Researcher: The target is a DUF6966 domain-containing protein from Pseudomonas: MTFDVENSRAIRDVASQMIILLIDGGAGEWGRTLVLQVRNLDSDPESVASNILSMYSGMGSLNDVVLSKDGKILKKENDNLDDLRERLYQLCL

The starting design is a 71-residue minibinder: SEEVDEIDEELKRLAEIKESFLARRAGVSIRPFYRVEGADEEDDEEVEELMLEIAEEIIEKFRKLREEEED

How does it sit on the target?

Modeller: Its two helices, joined by a loop, have no reliable placement there. The structures are model-generated, and every binding effect is predicted from them rather than measured.

Researcher: The first trial makes binder substitutions I17→R and F21→H in helix 1 and R35→M in the loop. Do they reduce affinity?

Modeller: Yes, predicted affinity seems to decrease. Neither version docks convincingly, so contacts cannot explain why.

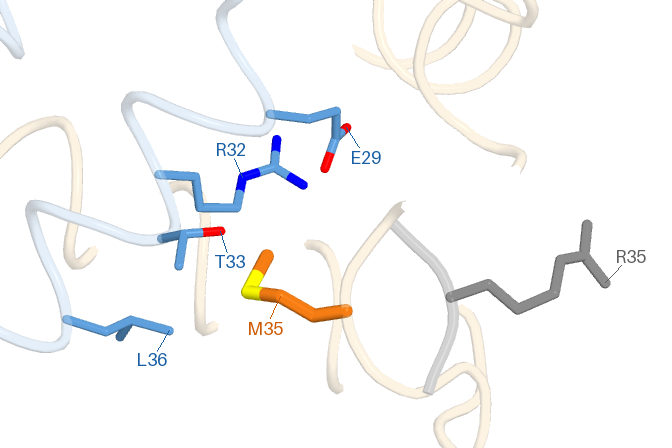
R35→M near target E29, R32, T33 and L36, with the old binder laid onto the new pose (old side chain gray, new orange, target blue). Each close-up shows one of several predicted models, with close polar atoms joined by dashes; a bond that most other predictions lack is treated as absent in the text.

Researcher: Is K61→H, in helix 2, likely to reinforce the interaction?

Modeller: No, it is predicted to undermine it, with placement still too uncertain to suggest a reason. The starting design remains the current lead.

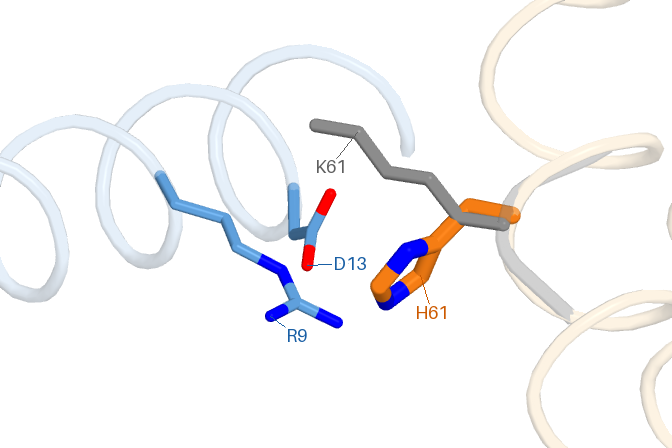
K61→H near target R9 and D13, with the old binder laid onto the new pose.

Researcher: Good or bad for binding: L14→A, in helix 1?

Modeller: Very good, in the prediction, and this becomes the current lead. The binder now takes a defined position, with A14 grazing target I20. Leucine was probably too bulky to let helix 1 settle against the target.

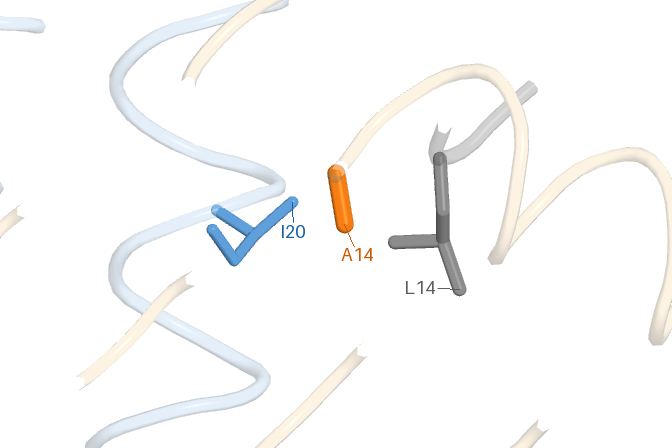
L14→A beside target I20.

Researcher: Binder A14 and, in helix 2, A55 both graze target I20, while K61 forms a salt bridge with target D13. Do A14→R, A55→Y and K61→N improve on the current lead?

Modeller: No, predicted binding declines sharply, and the placement becomes uncertain. Two large side chains may crowd target I20, and asparagine cannot keep the salt bridge, but these effects are not separated.

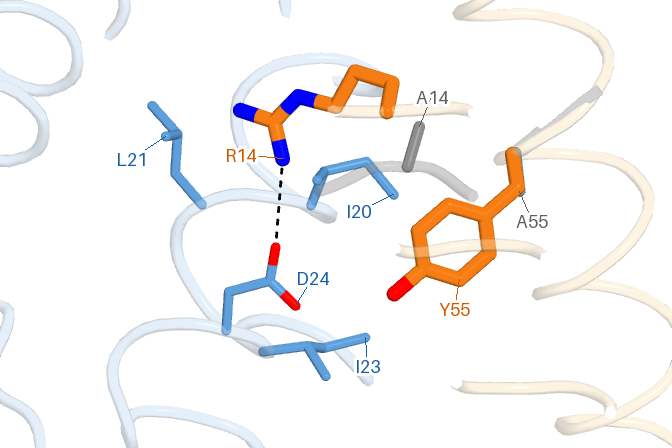
A14→R and A55→Y near target I20, L21, I23 and D24.

Researcher: Binder I17 rests against target I20 and I23, and loop residue Y34 against target R32. Do I17→W and Y34→D reduce affinity?

Modeller: Yes, predicted affinity seems to fall greatly, with no dependable pose left. Tryptophan may be too big for this hydrophobic patch, or aspartate a poor replacement for the ring.

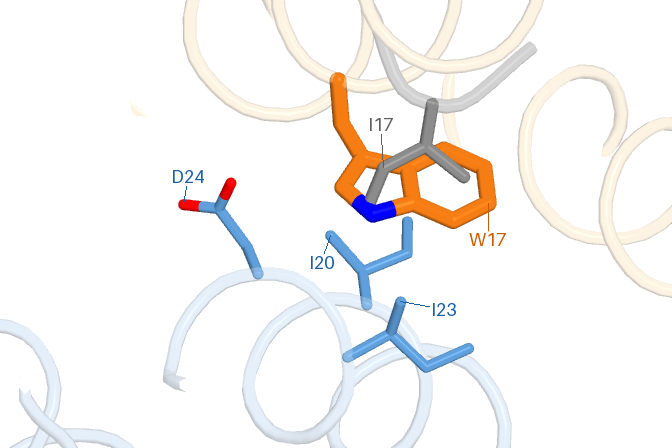
I17→W near target I20, I23 and D24.

Researcher: In the loop, F33 touches target I23 and V36 touches target E29. In helix 2, M51 nestles among target I19, I23 and V35. Are F33→K, V36→E and M51→A likely to reinforce the interaction?

Modeller: No, it is expected to be severely undermined, and the binder no longer docks reliably. Together they likely strip away hydrophobic contact, and E36 may repel target E29.

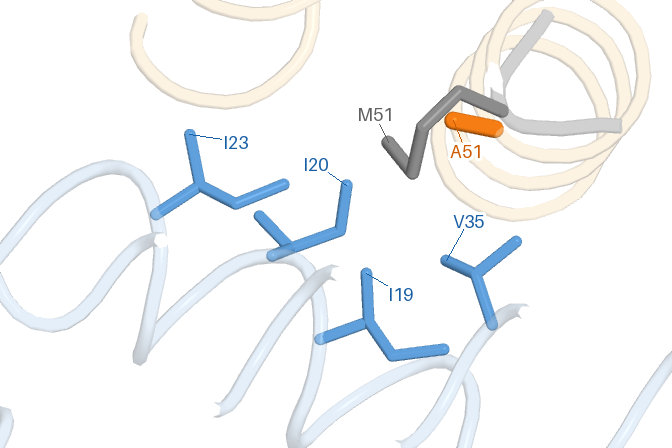
M51→A near target I19, I20, I23 and V35.

Researcher: Good or bad: F33→Y, Y34→R and I54→N? The two loop rings meet target I23 and R32 respectively, and I54 in helix 2 lies against target S16.

Modeller: Very bad for predicted binding, leaving no clear pose. Arginine may repel target R32, while the other substitutions add polar groups that could be costly to bury.

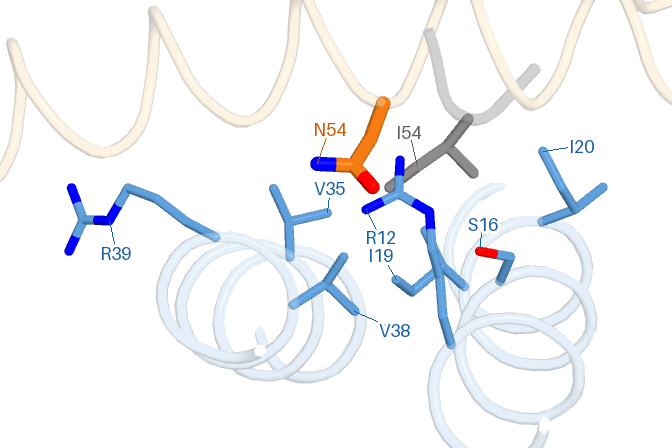
I54→N near target S16, I19, I20 and V35, with the variant laid onto the earlier pose.

Researcher: Loop residue A39 brushes target R32. In helix 2, E46 pairs with target R39, and I58 covers target S16, Q17 and I20. Do A39→D, E46→K and I58→S improve on the current lead?

Modeller: No, modelled binding declines steeply. The binder shifts, and none of the new residues keeps a steady contact. Reversing a charge beside target R39 and shrinking I58 are both plausible causes.

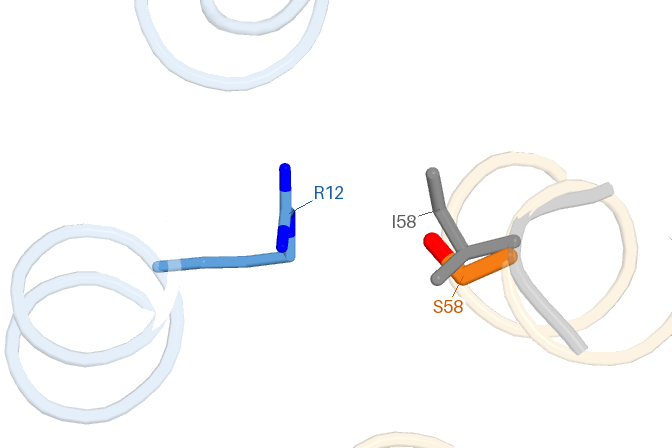
I58→S with target R12, the old binder laid onto the new pose.

Researcher: E10 in helix 1 hydrogen-bonds to target N80, and V36 touches target E29. Do E10→K and V36→Y reduce affinity?

Modeller: No, predicted affinity seems steady, and the current lead is kept. K10 only skims target N80, while Y36 leans on target R32. Binder I17 and K61 gain packing against target D24 and D13 respectively, perhaps offsetting the lost hydrogen bond.

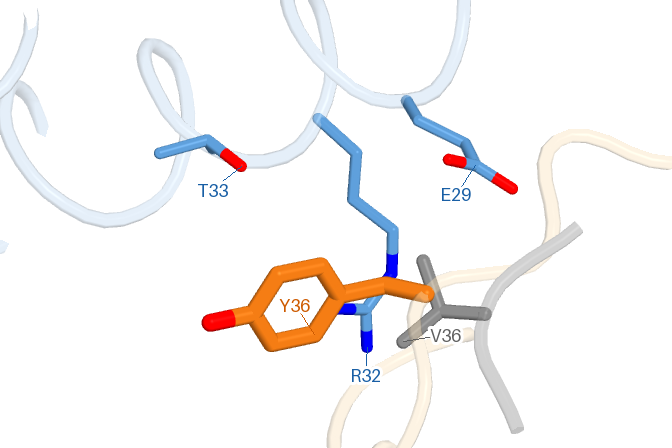
V36→Y near target E29, R32 and T33.

Researcher: Along helix 2, M51 contacts target I19, I23 and V35, A55 grazes target I20, and E57 pairs with target R12. Are M51→R, A55→V and E57→T likely to reinforce the interaction?

Modeller: No, the prediction has it badly undermined, without a settled pose. A charge in the hydrophobic patch is a likely problem, though crowding by valine or the lost salt bridge could contribute.

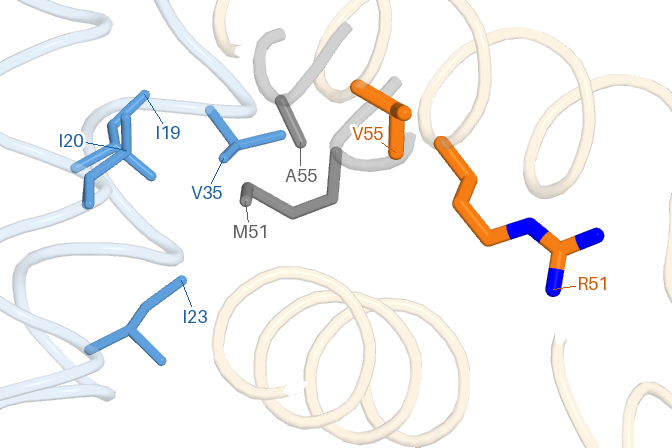
M51→R and A55→V near target I19, I20, I23 and V35.

Researcher: R13 in helix 1 lies across target I20 and L21 and forms salt bridges with target D24 and E77. Y34 meets target R32. Good or bad: R13→M with Y34→F?

Modeller: Very bad, as computed. M13 touches target L21 and D24 but makes neither salt bridge. Since F34 still fits against target G28 and R32, losing arginine is the likelier cause.

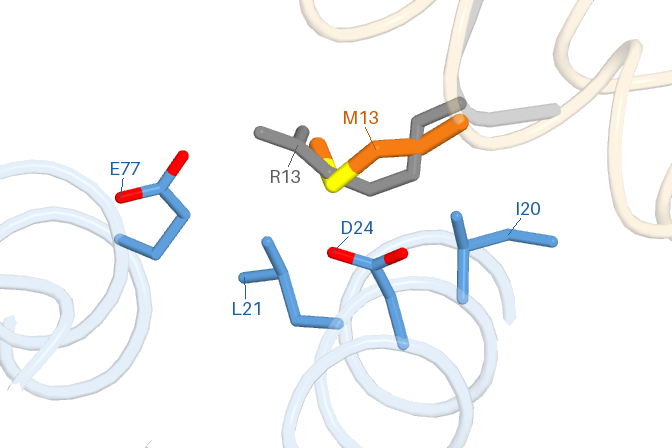
R13→M near target I20, L21, D24 and E77.

Researcher: F33 rests on target I23. In helix 2, D44 just reaches target R32, and L50 sits against target V35, V38 and R39. Do F33→K, D44→I and L50→F improve on the current lead?

Modeller: No, predicted binding declines greatly, and docking becomes unreliable. Lysine may suit target I23 poorly, or phenylalanine may overfill leucine's space.

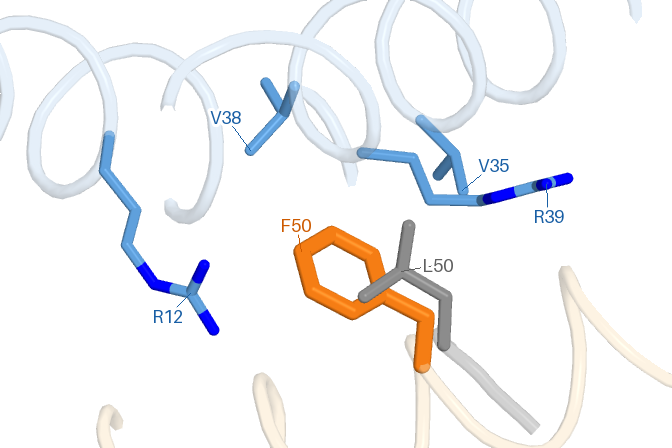
L50→F near target R12, V35, V38 and R39.

Researcher: E16 in helix 1 sits near the like-charged target D24, and D44 has only a slight contact with target R32. Do E16→R and D44→E reduce affinity?

Modeller: No, predicted affinity seems to increase, and both join the current lead. R16 forms a salt bridge with target D24, despite approaching the positive target K69, and E44 forms one with target R32. Packing also grows around target I20, I23 and D24, though binder V47 leaves target R32. Replacing repulsion with attraction and lengthening the acid's reach may both help.

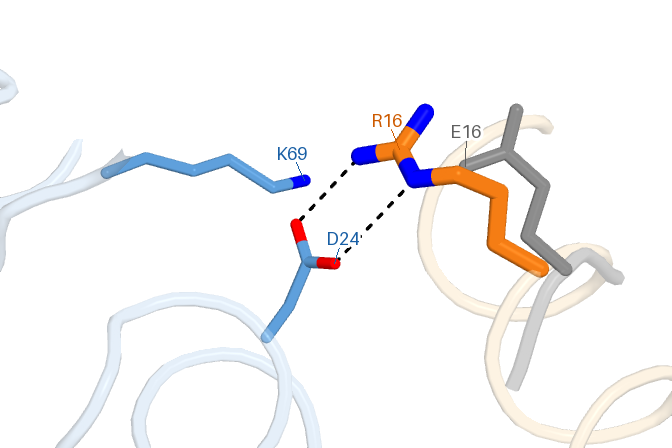
E16→R near target D24 and K69.

Researcher: In helix 2, E53 brushes target R12, and E57 forms a salt bridge with it. Are E53→R and E57→G likely to reinforce the interaction?

Modeller: No, it is predicted to be undermined. Neither new residue holds a target contact, and binder D43 loses its salt bridge to target R39, despite some new packing elsewhere. Lost charge pairing probably matters, and glycine may loosen the helix.

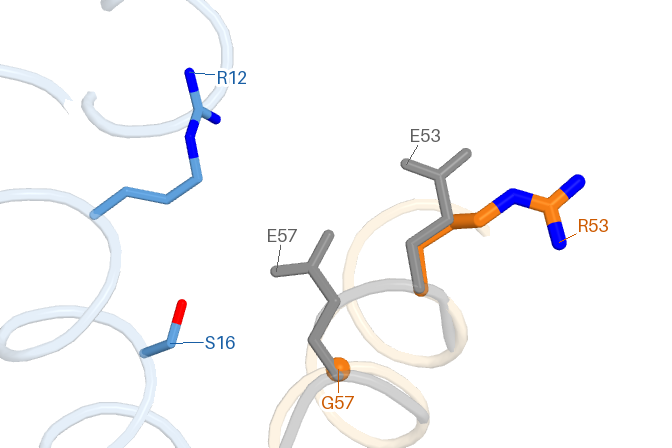
E57→G and E53→R near target R12 and S16.

Researcher: Good or bad: F33→M, E44→V and L50→Y? F33 touches target I23, E44 pairs with target R32, and L50 meets target V35, V38 and R39.

Modeller: Very bad for modelled binding. M33 and Y50 keep those contacts, and Y50 adds a hydrogen bond to target R12, but V44 loses touch with the target. Binder D43 also loses its salt bridge, and Y34 and I54 some packing. Those losses probably outweigh the new bond.

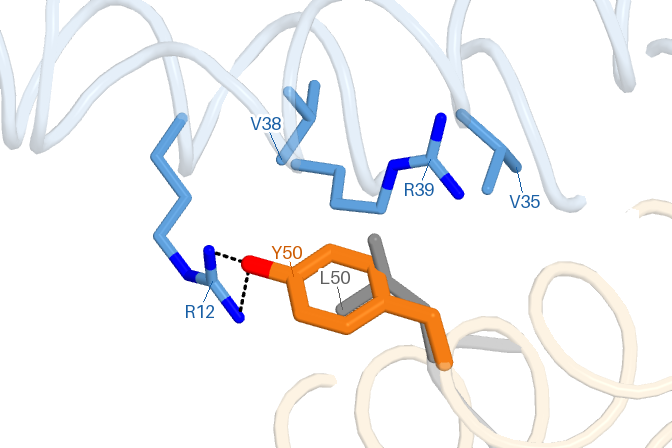
L50→Y near target R12, V35, V38 and R39.

Researcher: S20 in helix 1 and S29 in the loop have no stable target contacts, while D43 in helix 2 pairs with target R39. Do S20→I, S29→K and D43→F improve on the current lead?

Modeller: Yes, predicted binding improves, and all three are kept. Binder I20 and K29 still lack stable contacts, but F43 lies against target L36 and R39. Elsewhere, binder V36 and K61 gain packing while V47 and I54 lose some. The ring may more than repay the lost salt bridge, though its effect is not isolated.

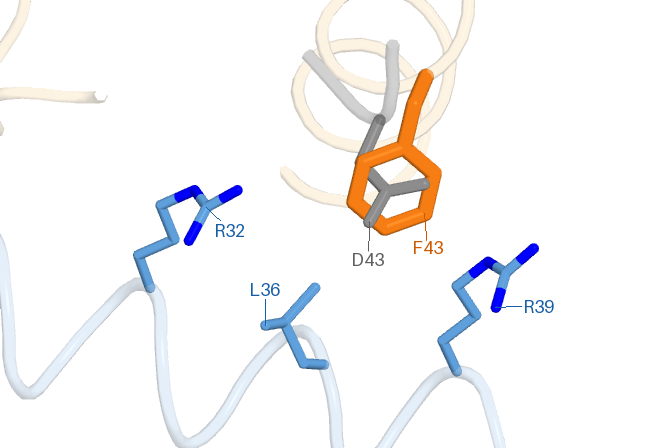
D43→F near target R32, L36 and R39.

Researcher: Which design is best overall?

Modeller: The one carrying L14→A, E16→R, S20→I, S29→K, D43→F and D44→E, which has a confidently modelled interface and is predicted to bind far better than the start: SEEVDEIDEELKRAARIKEIFLARRAGVKIRPFYRVEGADEEFEEEVEELMLEIAEEIIEKFRKLREEEED

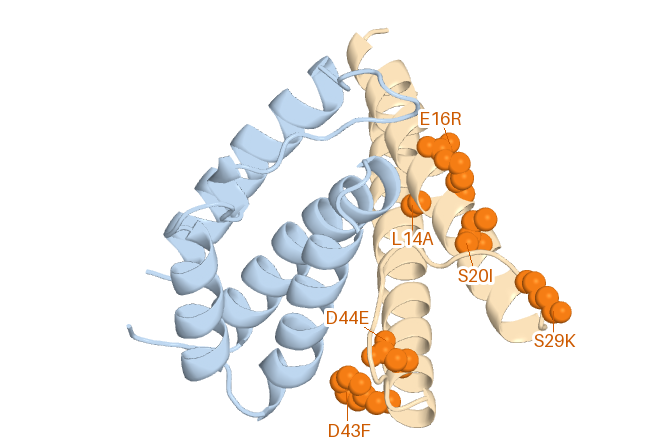
The whole final complex, with the target pale blue, the binder pale orange and side chains that differ from the start as orange spheres.

Researcher: What does this target want from a binder?

Modeller: The predictions favor a hydrophobic centre edged with complementary charges. Binder I17, F33, Y34, L50, M51, I54 and I58 cover the helical surface around target I19, I20, I23 and V35, and an aromatic F43 extends that cover to target L36. Binder position 14 does best small, and alanine there is the only gain traced to a single substitution.

Around the edge, they favor arginines at binder 13 and 16 facing target D24, with R13 also reaching target E77. Glutamates at binder 44, 46 and 57 meet target R32, R39 and R12 respectively, and binder K61 meets target D13.

They disfavor extra bulk beside target I20, charged or shortened side chains in the hydrophobic centre, and removal of those salt bridges. Most of this evidence comes from combined substitutions, so the overall pattern is firmer than the verdict on any one position.